Client: What chemical problem does a binder face at this site on the DUF177 domain-containing protein from Actinomycetota?

Consultant: The site combines hydrophobic strand residues, a positively charged helix and polar loops. A binder must cover the greasy parts without stranding polar groups that give up their water.

Client: The target sequence is: MSSKHSFIIGITRLRKDPGSVMSFELSGTITDLKVVSSYVKDDQIIEVSGVAESVHGGILISGEVSTKWEGECRRCLNPTFGIMRIPVRELYERAGPESELSSQDDTYSYSGAIIDLQEMVKDQVLLELPLAPLCKDDCRGLCVNCGADLNLGPCECEDAAIDPRWAGLDILADKDR

The starting 73-residue minibinder is: MSEEEELEKLVREFYEKNPKNYGGLANVVLEGFKEGDDEAVEIALARMKKNDEEEKELAEKLAEIYERRKKRQ

Modelled complex:
Amino acid sequence: MSSKHSFIIGITRLRKDPGSVMSFELSGTITDLKVVSSYVKDDQIIEVSGVAESVHGGILISGEVSTKWEGECRRCLNPTFGIMRIPVRELYERAGPESELSSQDDTYSYSGAIIDLQEMVKDQVLLELPLAPLCKDDCRGLCVNCGADLNLGPCECEDAAIDPRWAGLDILADKDR
Amino acid sequence: MSEEEELEKLVREFYEKNPKNYGGLANVVLEGFKEGDDEAVEIALARMKKNDEEEKELAEKLAEIYERRKKRQ
Repeated sequence: MSSKHSFIIGITRLRKDPGSVMSFELSGTITDLKVVSSYVKDDQIIEVSGVAESVHGGILISGEVSTKWEGECRRCLNPTFGIMRIPVRELYERAGPESELSSQDDTYSYSGAIIDLQEMVKDQVLLELPLAPLCKDDCRGLCVNCGADLNLGPCECEDAAIDPRWAGLDILADKDR
Repeated sequence: MSEEEELEKLVREFYEKNPKNYGGLANVVLEGFKEGDDEAVEIALARMKKNDEEEKELAEKLAEIYERRKKRQ
């Protein structure tokens, strides 16, 4: 069973038995997972699976985050899509004065009998999202004059000519020169 | 019906009626109740009461069962 905004593991048994392990499979959604030109839809299922292990210093989470992303090709603006599968290995330290020797920004912590993986999942997905995806490696893009998708074939525009619709404005002639 | 069976029935029925993605907090309550982990139960219930109305209503029912057992201890 999954939640739309949380990835929670109960660790009651891990807390009782040092060195023990448990497997988990979680699924849910996270809103606002986006970068410049790609994103995970708000209703796209994100799956997190792996093993939680009680170790010295906390709970070690080892597993995989997987989901689908969407975006726009940086050259032709057509929709583009992908799948991400992100291996993760993160230590969750028990929050408290005696269990922490120093505070670090890149560590995760828990308190009580619950670990919430949502921030780790969000961090991993945001790091993996492509900033400027391509629909394919050899995308030919759009014609700068007419906007035609050159992947569908050449357009008839003259490469050196200014579109006749702009000739009366003289904007490019003023700025270019 | 034992308190554990009563609580398990409520949790099962909740997930059956709500096929949308709800979080695992109700399962944390169930497992914490089975293991005698009061901290897990109380934290999970508190979080459920802050979620949507359906989770809040379930949490109130689960809390009544939990409090009956605590009162006997």

Consultant: That design has no reliably predicted binding position. Every structure and binding effect here comes from computation, not experiment.

Client: What does G24Q+L25K+E35Y do in the binder's second helix?

Consultant: The modelled interface deteriorates. Neither version docks convincingly, so contacts cannot explain why. The starting design remains the current lead.

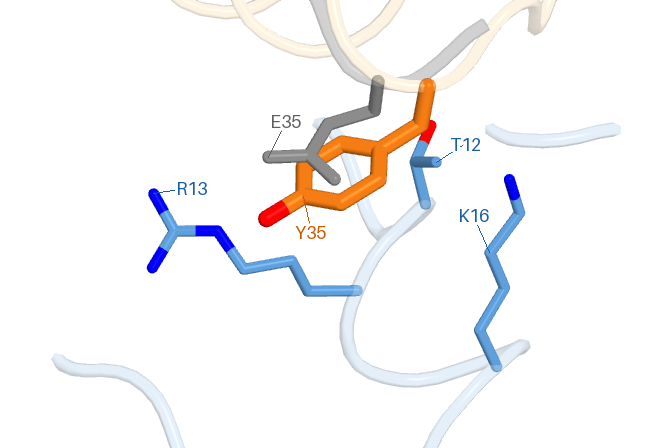
E35Y near target T12, R13 and K16, with the old side chain gray, the new one orange and target residues blue. In every panel, a dashed line is a polar contact in that particular model; the discussion ignores those that don't recur across predictions.

Client: And R47L, in the third helix?

Consultant: This swap is predicted to strengthen binding greatly, and it becomes the current lead. A credible pose emerges, with L47 against target H5. Leucine probably suits that ring and the nearby hydrophobic strand better than a long, charged arginine.

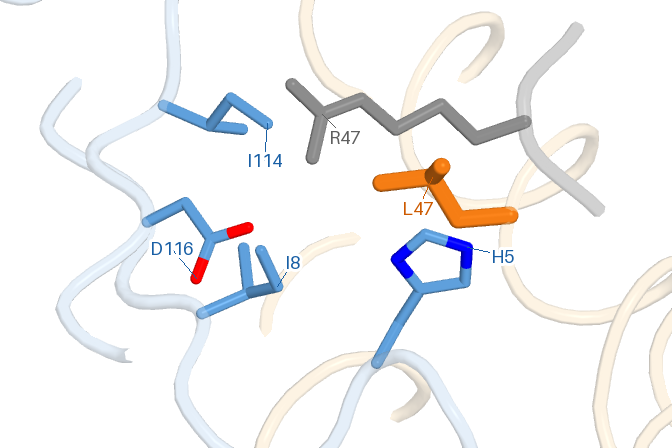
R47L with target H5, I8, I114 and D116.

Client: What about N51F, one turn farther along?

Consultant: The candidate is expected to be a much weaker binder, so N51 stays. Asparagine hydrogen-bonds to target S3 and the backbone of K4 and H5. Phenylalanine rests against K4 and H5 but cannot make those bonds, which likely explains the loss.

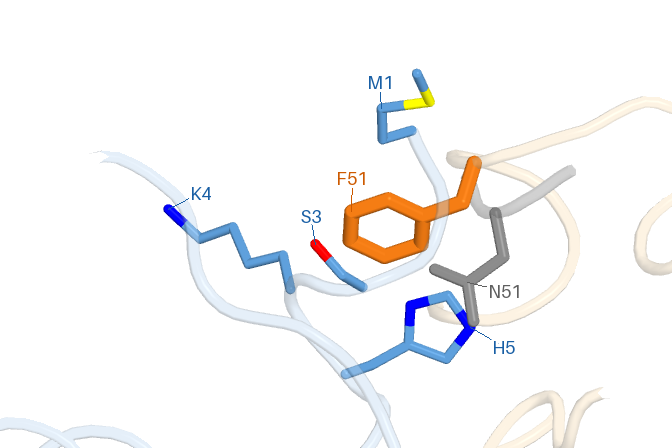
N51F with target M1, S3, K4 and H5.

Client: How does E55S fare, in the fourth helix?

Consultant: Predicted binding is essentially unchanged, and the swap is not kept. Glutamate only grazes target S3 and serine finds no lasting partner, so little seems at stake.

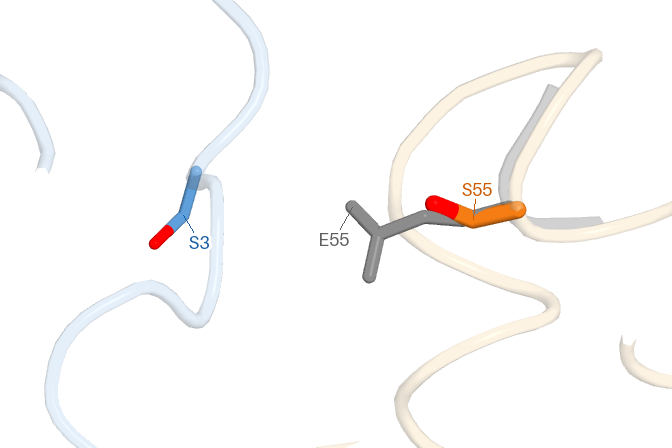
E55S with target S3.

Client: What happens with G24N alone?

Consultant: The modelled interface improves, making this the current lead. In the second helix, glycine merely brushes target S6, I8 and L26. Asparagine supplies a side chain that lies against L26, perhaps filling a gap.

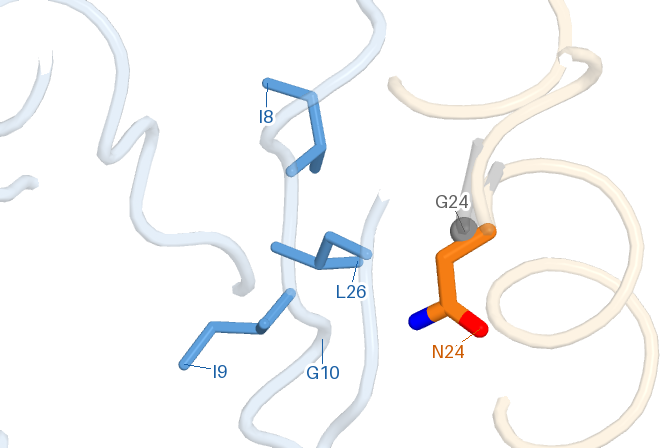
G24N with target I8, I9, G10 and L26.

Client: And E31R, in that same helix?

Consultant: It is predicted to weaken binding sharply and is dropped. E31 lies along target R13 and forms a salt bridge with it, whereas arginine only skims target M22 and S23. Binder E35 also loses contacts with target T12 and K16. Like charges plausibly push this region apart.

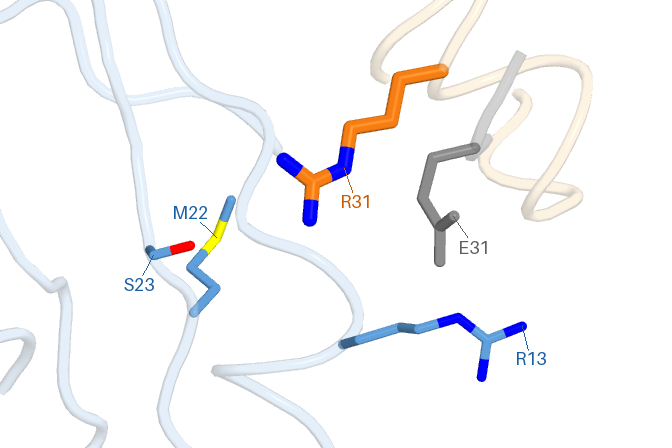
E31R with target R13, M22 and S23.

Client: What does D52N do, in the loop after the third helix?

Consultant: The modelled interface holds level, so the current lead stands. Neither side chain consistently reaches the target here. Binder E31 loses its packing against target R13, at no evident cost.

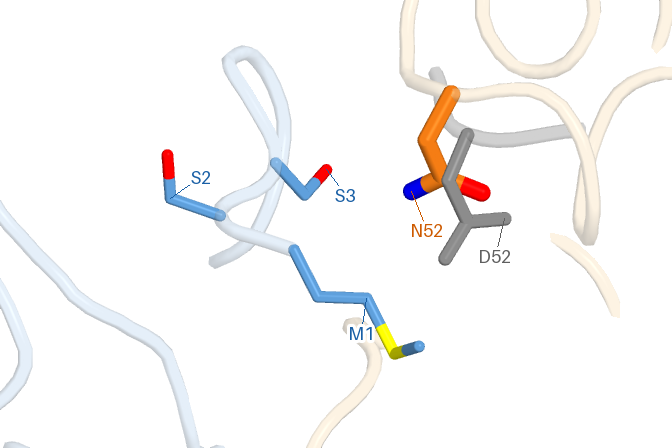
D52N with target M1, S2 and S3.

Client: How about N21D+L25M+E55I?

Consultant: The modelled interface deteriorates badly, and none is retained. Loop residue 21 remains marginal, and 55 stays out of contact. M25 adds target H5 to leucine's contact with I8, but binder N51 loses its hold on H5, and E31 its packing on target R13. Those losses may matter, though no single swap can be blamed.

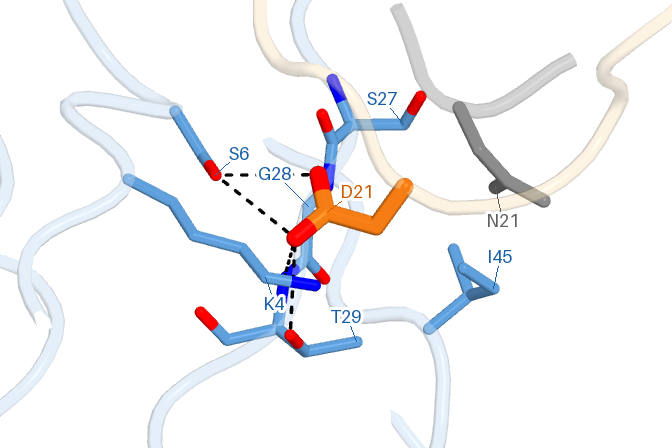
N21D with target K4, S6, S27, G28, T29 and I45.

Client: And I43Q, in the third helix?

Consultant: This candidate is expected to be a stronger binder and takes over as the current lead. Isoleucine simply sits against target I114. Glutamine keeps that contact, adds target G112 and hydrogen-bonds to the backbone of S111 and A113. Its amide apparently satisfies loop groups that a hydrocarbon cannot.

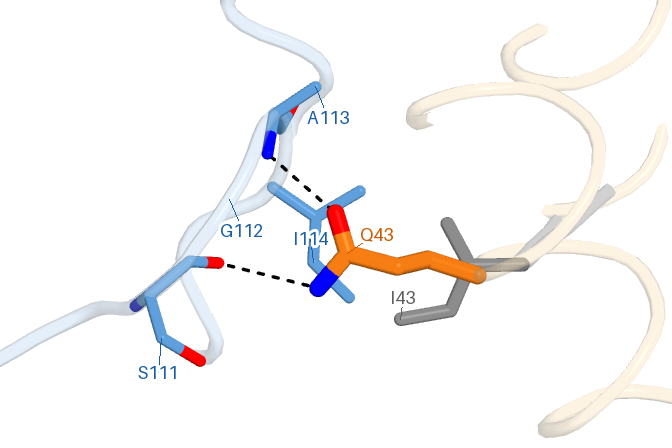
I43Q with target S111, G112, A113 and I114.

Client: What comes of D37Q+E39W+A40T, where the third helix begins?

Consultant: Together they are predicted to weaken binding severely and are discarded. Previously, loop residue D37 hydrogen-bonds to target T12, both D37 and E39 form salt bridges with target R15, and A40 has only glancing contacts. Afterwards there is no dependable pose. Removing both acids is a plausible cause, though added bulk could contribute.

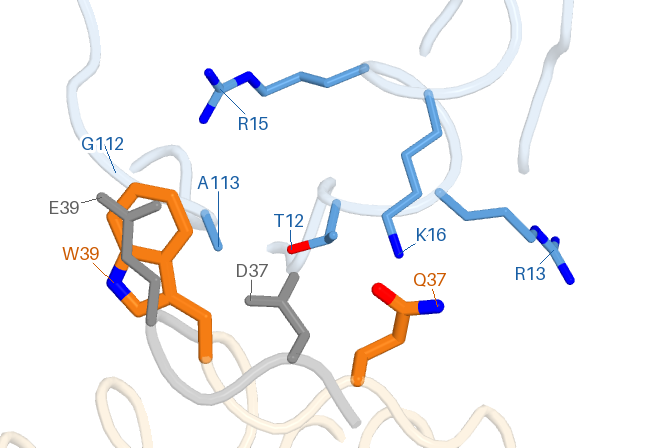
D37Q+E39W with target T12, R13, R15, K16, G112 and A113.

Client: What about V28I+K50E+D52N?

Consultant: The modelled interface improves, and all three enter the current lead. In the second helix, I28 extends valine's contact with target G10 to I8 and I9. In the third, E50 hydrogen-bonds to target H5, where lysine had no steady partner. Residue 52, which by now forms a salt bridge with target K4, trades it for a hydrogen bond to S3. Some neighboring contacts are lost, and the credit cannot be divided, although D52N alone was neutral earlier.

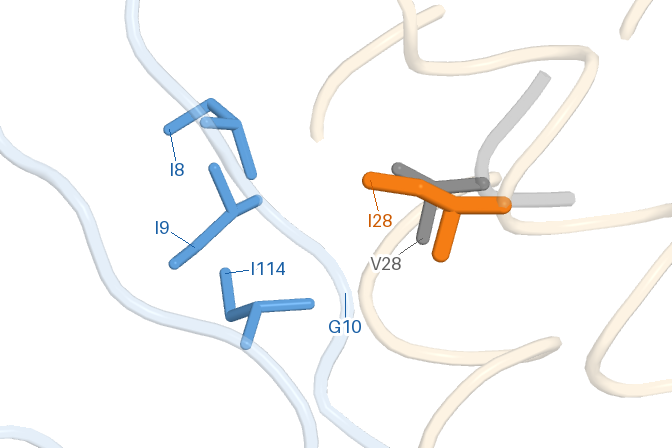
V28I with target I8, I9, G10 and I114.

Client: And I28F+E35L+D37S?

Consultant: Expect a far weaker binder, so the current lead is unchanged. F28 covers the same strand residues as isoleucine. L35 touches target T12 and K16 but forfeits glutamate's salt bridges to R13 and K16. S37 loses aspartate's bonds to target T12 and R15. Lost charge pairing may be responsible, but the swaps are not separated.

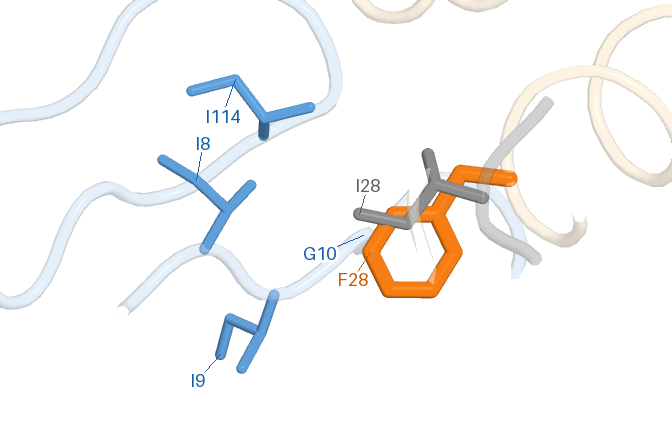
I28F with target I8, I9, G10 and I114.

Client: How does N51Y fare?

Consultant: The modelled interface deteriorates markedly, and the swap is rejected. Like phenylalanine, tyrosine leans on target K4 and H5 without asparagine's backbone hydrogen bonds. Binder L47 also comes away from target H5 and I8, suggesting that the ring crowds this area.

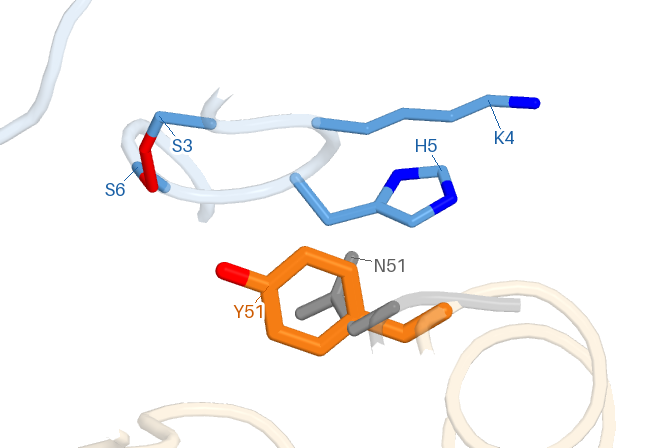
N51Y with target S3, K4, H5 and S6.

Client: And N51S?

Consultant: Predicted binding stays about the same, and N51 remains. Serine gives up asparagine's contacts with target H5 but hydrogen-bonds to S3 and the backbone of K4. A small polar group seems sufficient.

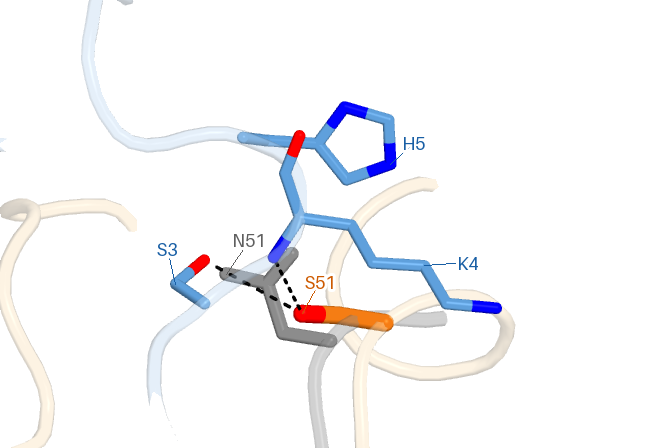
N51S with target S3, K4 and H5.

Client: What does D37L+N51Q+N52S do?

Consultant: It is predicted to weaken binding greatly and is set aside. L37 touches target T12 but loses the hydrogen bond to it and the salt bridge to R15. Q51 retains a bond to target K4's backbone, yet both it and S52 let go of S3. Binder E31 also parts from target R13. With polar contacts failing at both ends of the site, the cause is uncertain.

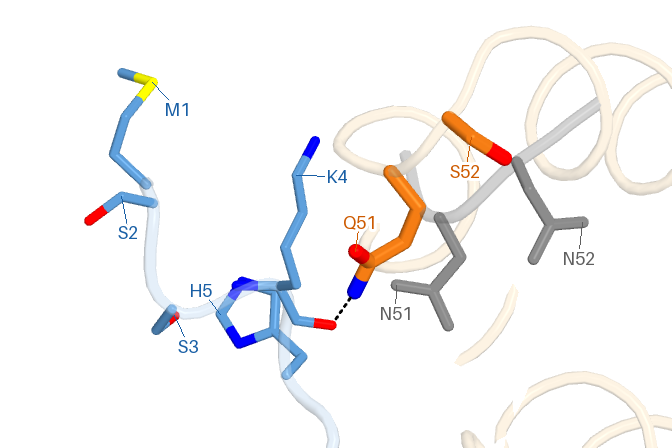
N51Q+N52S with target M1, S2, S3, K4 and H5.

Client: What about N24A+Q43E+N51G?

Consultant: The candidate is expected to be a weaker binder and is not adopted. Residue 24 is by now peripheral as either side chain. E43 keeps the bond to target A113's backbone but loses the one to S111, perhaps because a carboxylate cannot donate hydrogen bonds. G51 loses all of asparagine's steady contacts. Either loss could contribute.

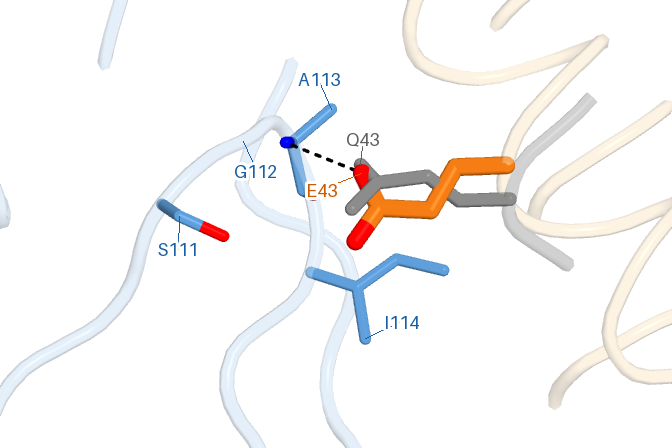
Q43E with target S111, G112, A113 and I114.

Client: And E35M?

Consultant: The modelled interface is about as good as before, so E35 stays. Methionine gives up the salt bridges but lies against target T12, R13 and K16. Packing along their carbon chains may compensate, so charge at 35 appears dispensable.

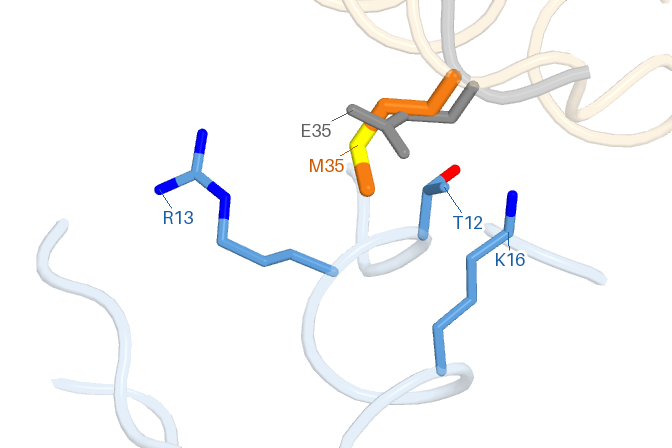
E35M with target T12, R13 and K16.

Client: Which design comes out best?

Consultant: The one carrying G24N+V28I+I43Q+R47L+K50E+D52N. It has a confidently modelled interface and is expected to be a much stronger binder than the start.

Its sequence is: MSEEEELEKLVREFYEKNPKNYGNLANIVLEGFKEGDDEAVEQALALMKENNEEEKELAEKLAEIYERRKKRQ

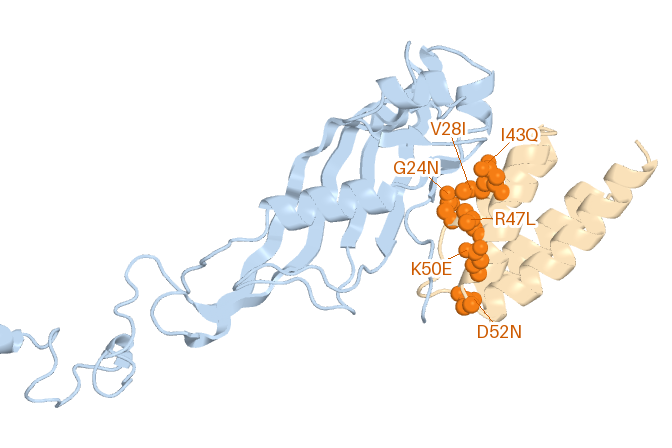
The final complex, with the target pale blue, the binder pale orange and side chains that differ from the start as orange spheres.

Client: So what does this target want from a binder?

Consultant: The predictions favor aliphatic side chains in the middle: binder L25, I28 and L47 cover target H5 and the I8 to G10 strand. They favor acids at binder 31, 37 and 39, facing target R13 and R15, although 37 and 39 are only varied in combinations. Position 35 accepts glutamate or methionine, and asparagine beats glycine at 24.

Against the target's loops, they favor hydrogen bonding: glutamine at 43 for the backbone of S111 and A113, and asparagine or serine at 51 for S3 to H5, flanked by E50 and N52. They disfavor arginine at 31 or 47, aromatic rings at 51, and combinations that strip away the acids facing target R15.